Researcher: The target is the UPF0147 protein PYRAB16980: MSDVEERINQIIQVLREQVVQDTAVPRNIRRAAEQAIEALMNKEKEPAVRAADAIAILEEISEDPNMPLHTRTIIWEVLGALEQIK

The starting nanobody, numbered sequentially along its chain, is: QVQLQESGGGLVQPGGSLRLSCAASGFTGSIYSMSWVRQAPGEGREWVSSIGSILGFTYYADSVKGRFTIARDNVKNTLYLLMDSLKSDDTAVYYCARTGYGRRRGDPDYWGQGTQVTVSS

Structure prediction before any mutation:
């Protein structure tokens, strides 16, 4: 498994475990995380394209005032990591 | 109150090595990215390296990749920068910084006082 694919898998794991499965997170934010995971799993596309698609999805909810503080930090670290995938 | 204090700077010959430390106090959690940023005389600030607290990924500027290593000791609340193969272009004041809850691409919310690194032949 390439280093890029390993990073993508770790990002997927964090989104699933700490956002999607956290019922304290509002539904629209959990849905955006699910959609970002689907984009990242699409191996028919290059990693940079998968990252860009996930970024677009997560940016739509990144400033939601109803996002719990610790979830906002997670989304921001994920966005930063995705931006480094070329 | 978060306070950051850098140490480990000094005068070194080209090809030499240094280890910088950043002691952090007043943390109210472990969910922050930490960074090293440097500023050469008469220059703007240049991002050097970052480490994330959630994913643990490390990132490096192209100018230092392969020569510098960032590390974090969460037990001691200490950030390190191991600098190898130093060049004169690495001469700068080195700051550690913490990115807070602002925009993910925003400026750091806390800075240290800096430690001087001078690389001269």
């Amino acid at each position: 498994m390439s280093d890029v694919e390993e990073r993508i898998n770790q990002i997927i794991q964090v989104l699933r475990e700490q956002v999607v499965q956290d019922t304290a997170v509002p539904r629209n934010i959990r849905r955006a995380a699910e959609q970002a995971i689907e984009a990242l799993m699409n191996k028919e596309k290059e990693p940079a394209v998968r990252a860009a698609d996930a970024i677009a999805i997560l940016e739509e909810i990144s400033e939601d005032p109803n996002m719990p503080l610790h979830t906002r930090t997670i989304i921001w670290e994920v966005l930063g990591a995705l931006e480094q995938i070329k | 109150q978060v306070q950051l204090q850098e140490s480990g700077g000094g005068l070194v010959q080209p090809g030499g090595s240094l280890r910088l430390s950043c002691a952090a106090s007043g943390f109210t959690g472990s969910i922050y990215s930490m960074s090293w940023v440097r500023q050469a005389p008469g220059e703007g600030r240049e991002w050097v390296s970052s480490i994330g607290s959630i994913l643990g990924f490390t990132y490096y500027a192209d100018s230092v990749k392969g020569r510098f290593t960032i590390a974090r000791d969460n037990v001691k609340n200490t950030l390190y920068l191991l600098m190898d193969s130093l060049k004169s272009d690495d001469t700068a004041v080195y700051y550690c910084a913490r990115t807070g809850y602002g925009r993910r691409r925003g400026d750091p919310d806390y800075w240290g006082q800096g430690t001087q690194v001078t690389v001269s032949s």

Where does it sit?

Modeller: The structures and binding changes here are computed, not measured. The nanobody lies across target helices. Its CDR2 loop covers target Ile11, Val14 and Ala81, with backbone hydrogen bonds to target Glu77 and Arg7. CDR3 reaches target Trp76 and several glutamates.

Researcher: Should I expect F57L with G102I to boost binding?

Modeller: No, expect a steep decline. Binder Phe57 rests against target Arg7, Gln10, Ile11 and Ala81, while Gly102 in CDR3 has no stable partner. Leucine may cover less surface than the ring, but the mutant cannot be placed reliably, so the cause is uncertain.

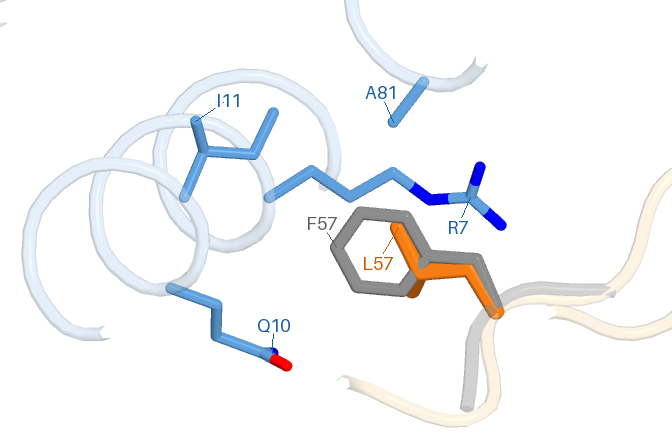
F57L overlaid on the earlier pose near target Arg7, Gln10, Ile11 and Ala81, with the old side chain gray, the new orange and target residues blue. Only one of the repeated predictions is pictured each time, with dashes for its possible hydrogen bonds; the description keeps to bonds found in a majority of the models.

Researcher: Is L55T with R103K likely to strengthen binding?

Modeller: No, it is predicted to weaken it greatly. Binder Leu55 touches target Ile11 and Val14, and binder Arg103 forms a salt bridge with target Glu63. Small, polar threonine plausibly suits that hydrophobic patch poorly, though no dependable complex emerges to check.

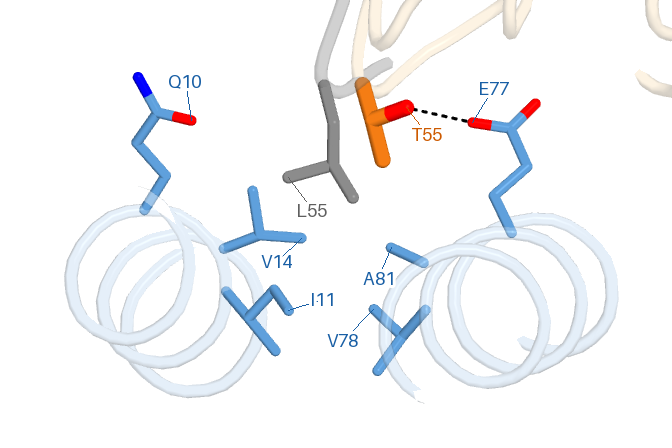
L55T beside target Ile11, Val14 and Glu77.

Researcher: How does binding shift, if at all, with I54L and Y101R?

Modeller: The prediction shifts sharply downward. Binder Ile54 nestles among target Val14, Thr73, Ile74 and Glu77, and binder Tyr101 meets target Trp76. Altered branching or the lost aromatic ring could be responsible, but the mutant's position is unresolved.

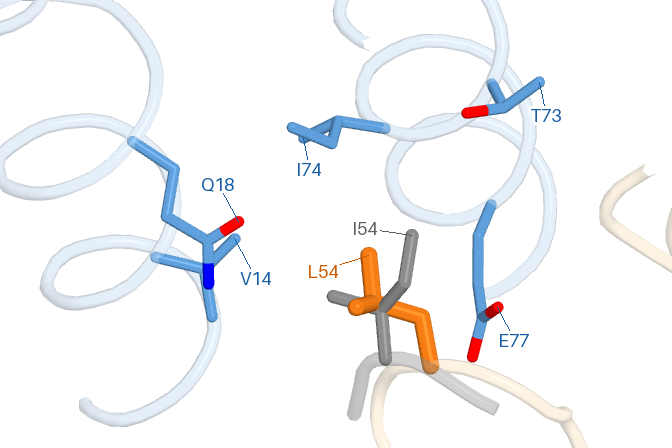
I54L among target Val14, Thr73, Ile74 and Glu77.

Researcher: Should I expect a boost from G52A with F57Y?

Modeller: No, expect a large drop. Gly52 in CDR2 hardly reaches target Glu77, and alanine adds only a methyl. Tyrosine's hydroxyl might fit badly where binder Phe57 meets target Ile11 and Ala81, but without a trustworthy structure neither mutation can be blamed.

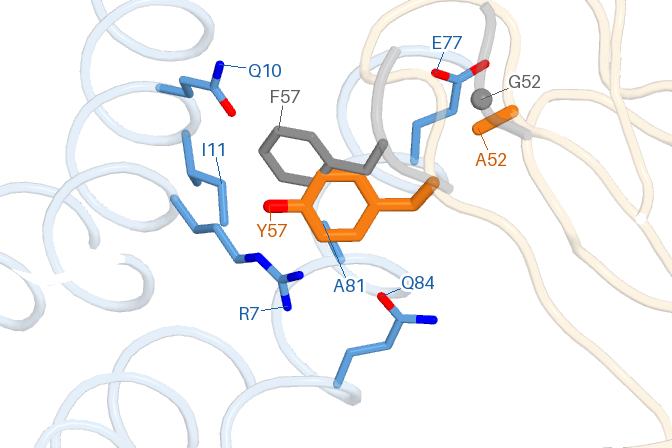
F57Y and G52A near target Arg7, Ile11, Glu77 and Ala81.

Researcher: Is R105I likely to strengthen binding?

Modeller: Yes, a gain is predicted. Arg105 in CDR3 only grazes target Glu83, whereas isoleucine settles against target Gly80. Glycine leaves the helix surface exposed, which may suit a hydrophobic neighbour. This mutant becomes the working design.

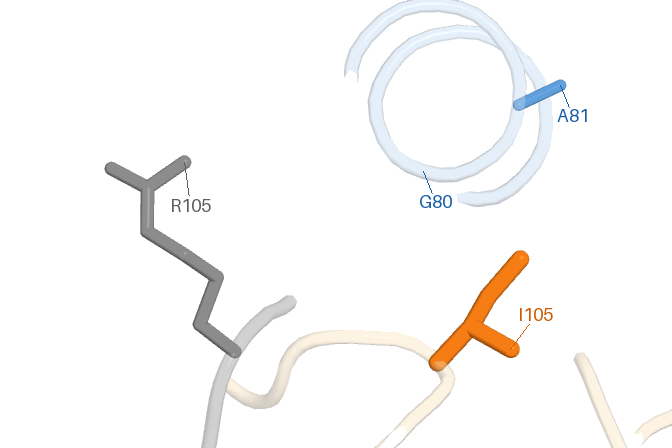
R105I near target Gly80 and Ala81, with the old binder overlaid on the new pose.

Researcher: How does binding shift with I31T and G52Y?

Modeller: The prediction shifts strongly upward. Position 31 in CDR1 gives up a marginal contact with target Thr73, while the new tyrosine covers target Glu77, Gly80 and Ala81. Hydrogen bonds also appear from binder Ser33 and Ser53 to target Glu77, and from binder Tyr59 to target Arg7. The ring plausibly fills a gap, although the mutations are not separated here. Both carry forward.

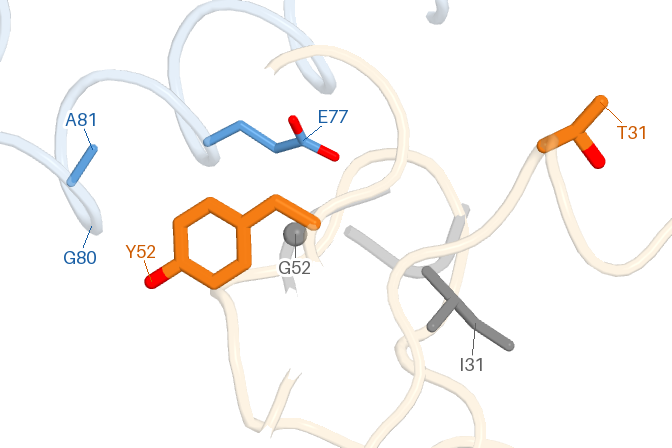
G52Y and I31T, shown with target Glu77, Gly80 and Ala81.

Researcher: Should I expect Y52S with F57L to boost binding?

Modeller: No, expect a large decline. Binder Ser52 hydrogen-bonds to target Glu77 but leaves Gly80 and Ala81, and binder Leu57 retains only target Arg7. Binder Thr58 and Tyr59 lose their hydrogen bonds to that arginine. Removing two rings probably costs too much surface coverage.

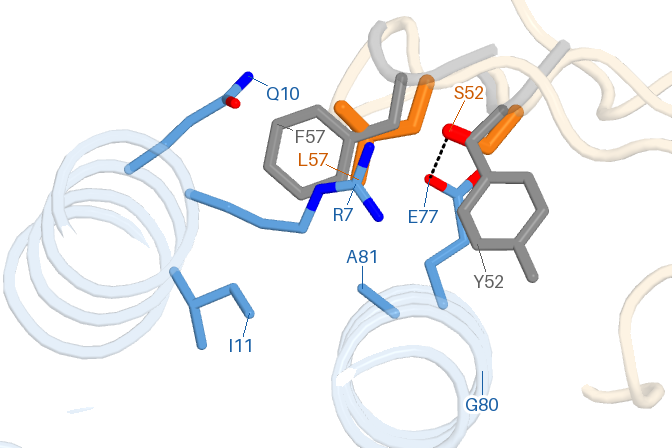
F57L and Y52S near target Arg7, Ile11, Glu77 and Ala81.

Researcher: Is L55G with R104N likely to strengthen it?

Modeller: No, much weaker binding is predicted. Glycine removes the side chain covering target Ile11 and Val14, and asparagine shortens binder residue 104, which lies against target Trp76 in the working design. Either loss could matter, since the mutant has no reliable placement.

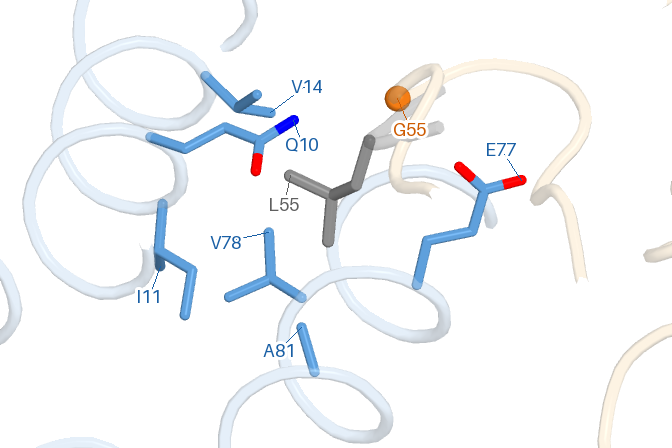
L55G beside target Ile11, Val14 and Glu77.

Researcher: How does binding shift with Y52D alone?

Modeller: The prediction shifts far downward. Aspartate abandons target Gly80 and Ala81 and puts a negative charge beside target Glu77. Binder Tyr59 also lets go of target Arg7. Repulsion and lost packing probably both contribute.

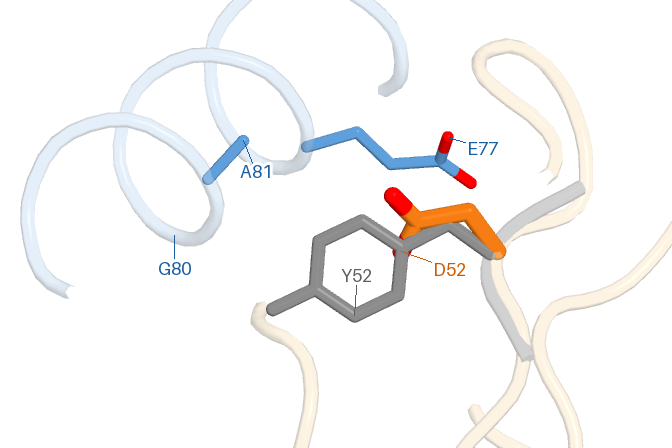
Y52D facing target Glu77, Gly80 and Ala81.

Researcher: Should I expect a boost from T58E with Y59W?

Modeller: No, expect a steep fall. Both CDR2 positions lose their hydrogen bonds to target Arg7. Tryptophan reaches target Val4 and bonds to the backbone of target Gln84, but these additions apparently do not compensate.

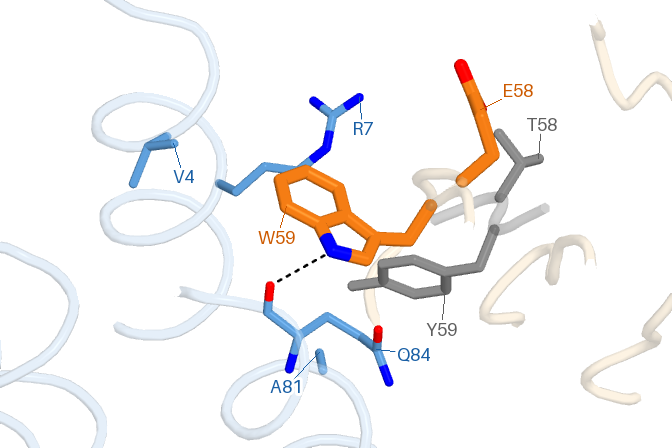
Y59W and T58E near target Val4, Arg7 and Gln84.

Researcher: Is Y52F with S53Y likely to strengthen binding?

Modeller: Yes, stronger binding is predicted. Binder Phe52 still covers target Glu77, Gly80 and Ala81, suggesting the hydroxyl is dispensable. Binder Tyr53 keeps the backbone hydrogen bond to Glu77, though serine's side-chain bond goes. Binder Tyr32 now meets target Trp76 and Glu77, and binder Ile54 meets target Val14. That added packing may outweigh the lost contacts. Both mutations join the working design.

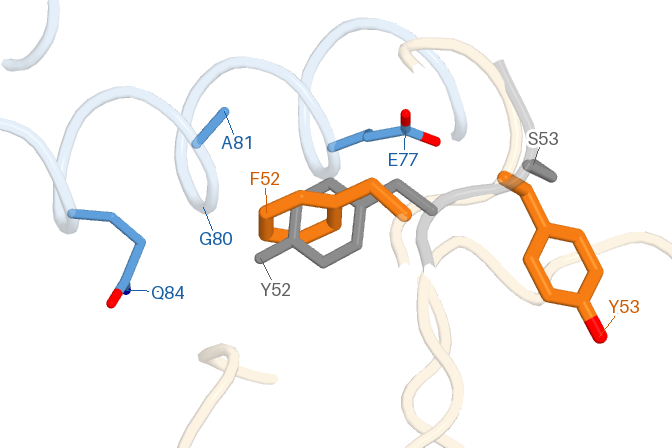
Y52F and S53Y near target Glu77, Gly80 and Ala81.

Researcher: How does binding shift with Y32I and Y101F?

Modeller: Predicted binding falls sharply. Ile32 in CDR1 keeps target Trp76 and Glu77 and adds Thr73. Phe101 in CDR3 keeps target Leu69, Arg72 and Trp76 but loses Thr73, and binder Ile54 leaves target Val14. These modest changes do not explain so large a drop.

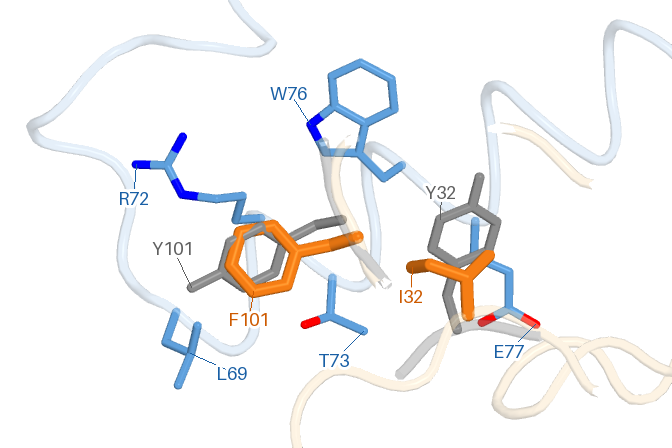
Y101F and Y32I near target Leu69, Arg72, Thr73 and Trp76.

Researcher: Should I expect Y32R with G102W to boost binding?

Modeller: No, expect a large decline. Where binder Gly102 only brushes target Trp76, tryptophan spreads over target Ile55, Glu59, Trp76, Leu79 and Gly80. However, binder Arg32 finds no lasting partner, and binder Arg104 loses its salt bridge to target Glu59. The bulky ring may gain its contacts at its neighbours' expense, or losing Tyr32 may dominate.

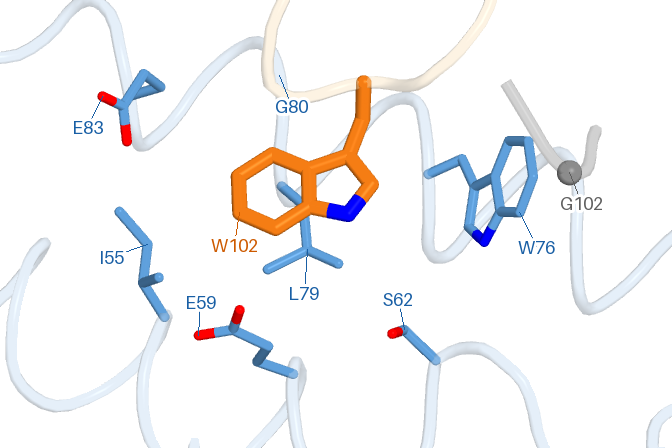
G102W near target Ile55, Glu59, Trp76 and Leu79, with the old binder overlaid on the new pose.

Researcher: Is F52D with I105P likely to strengthen it?

Modeller: No, it is expected to weaken it greatly. Binder Asp52 brings like charge to target Glu77 and uncovers Gly80 and Ala81. Binder Ile105 only skims target Glu83 and Gln84 in the working design, and proline touches target Trp76 instead. That apparently cannot offset the losses.

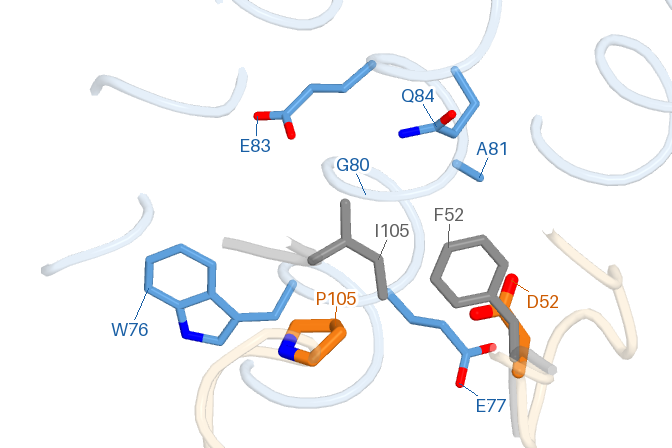
F52D and I105P near target Trp76, Glu77, Gly80 and Ala81.

Researcher: How does binding shift with T31F and L55V?

Modeller: The prediction shifts steeply downward. Binder residue 31 stays at the fringe of target Thr73. Binder Val55 keeps target Val14 and Glu77 but misses Ile11, and binder Thr58 loses its backbone bond to target Arg7. Leucine's reach seems to matter as well as its hydrophobicity.

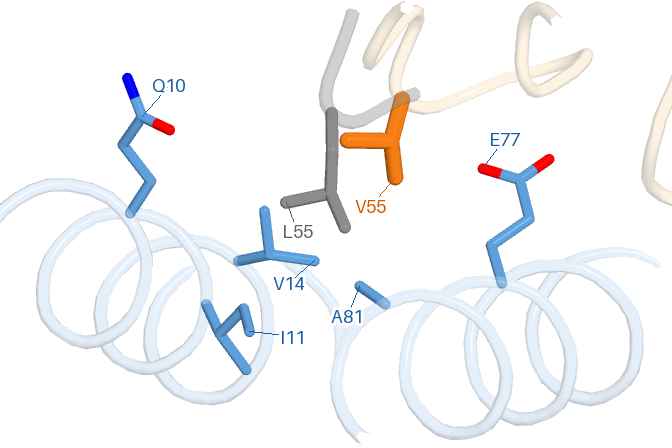
L55V beside target Ile11, Val14 and Glu77.

Researcher: Should I expect a boost from F52D by itself?

Modeller: No, expect a severe decline. The acid again faces target Glu77, binder Tyr32 leaves target Trp76 and Glu77, and binder Tyr59 loses its hydrogen bond to target Arg7. This mutation is enough for a large predicted loss without the proline.

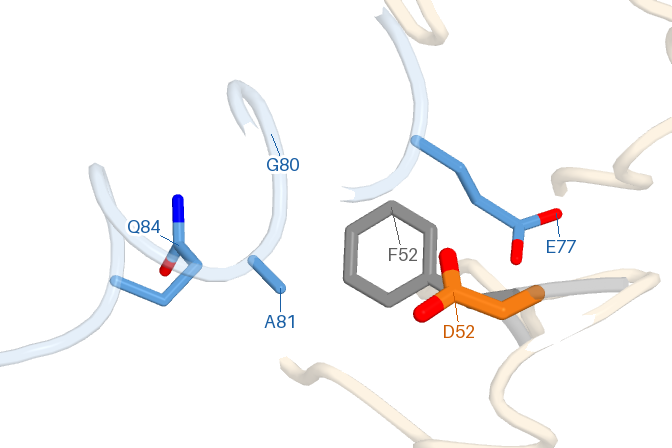
F52D facing target Glu77, Gly80 and Ala81.

Researcher: Is S30I with R104K likely to strengthen binding?

Modeller: No, far weaker binding is predicted. Ile30 in CDR1 engages target Leu69 and Thr73, where serine scarcely reaches. But binder Lys104 loses both of arginine's salt bridges, to target Glu59 and Glu83. Arginine's broad guanidinium group may span those acids in a way lysine cannot.

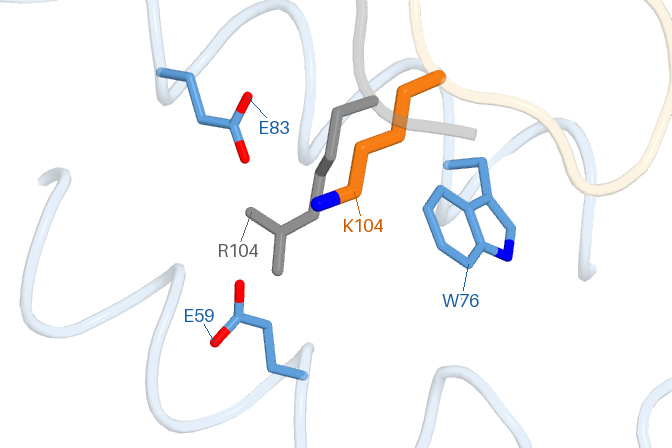
R104K near target Glu59, Trp76 and Glu83.

Researcher: How does binding shift with L55W and R103V?

Modeller: The prediction shifts far downward. Binder Arg103 makes only glancing contact with target Trp76, whereas binder Leu55 fits against target Ile11, Val14 and Glu77. Tryptophan may be too bulky there, though the modelled complex is too uncertain to confirm it.

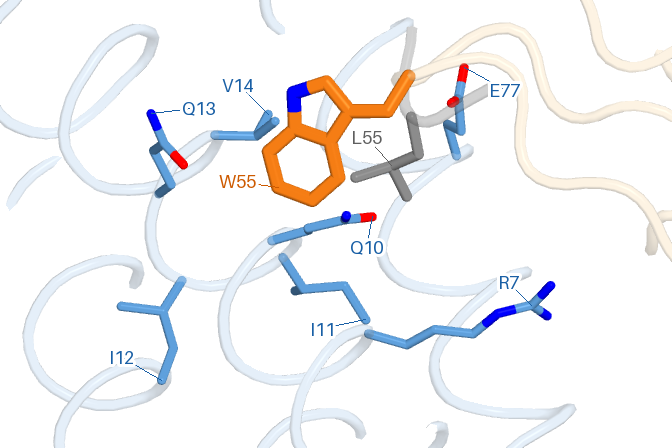
L55W overlaid on the earlier pose near target Ile11, Val14 and Glu77.

Researcher: Which design ranks highest overall?

Modeller: The one carrying I31T, G52F, S53Y and R105I, predicted to bind far better than the start, with a confidently modelled interface: QVQLQESGGGLVQPGGSLRLSCAASGFTGSTYSMSWVRQAPGEGREWVSSIFYILGFTYYADSVKGRFTIARDNVKNTLYLLMDSLKSDDTAVYYCARTGYGRRIGDPDYWGQGTQVTVSS

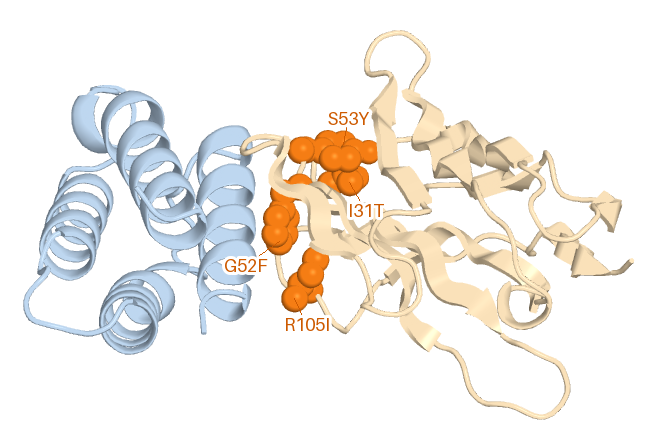
The whole final complex, with the target pale blue, the binder pale orange and side chains that differ from the start as orange spheres.

Researcher: What does this target want from a binder?

Modeller: The predictions favor a hydrophobic CDR2: an aromatic ring at binder position 52 over target Gly80 and Ala81, with binder Ile54, Leu55 and Phe57 covering the patch around target Ile11 and Val14. The backbone of binder residues 53 to 55 hydrogen-bonds to target Glu77, while binder Thr58 and Tyr59 hold target Arg7. Elsewhere they favor binder tyrosines at 32 and 101 around target Trp76, arginine at 104 for target Glu59 and Glu83, and isoleucine over arginine at 105.

The clearest thing to avoid is aspartate at binder position 52. The predictions also disfavor resizing binder Leu55, replacing Phe57 or Arg104, and trading existing polar bonds for extra bulk, though those lessons rest on paired mutations.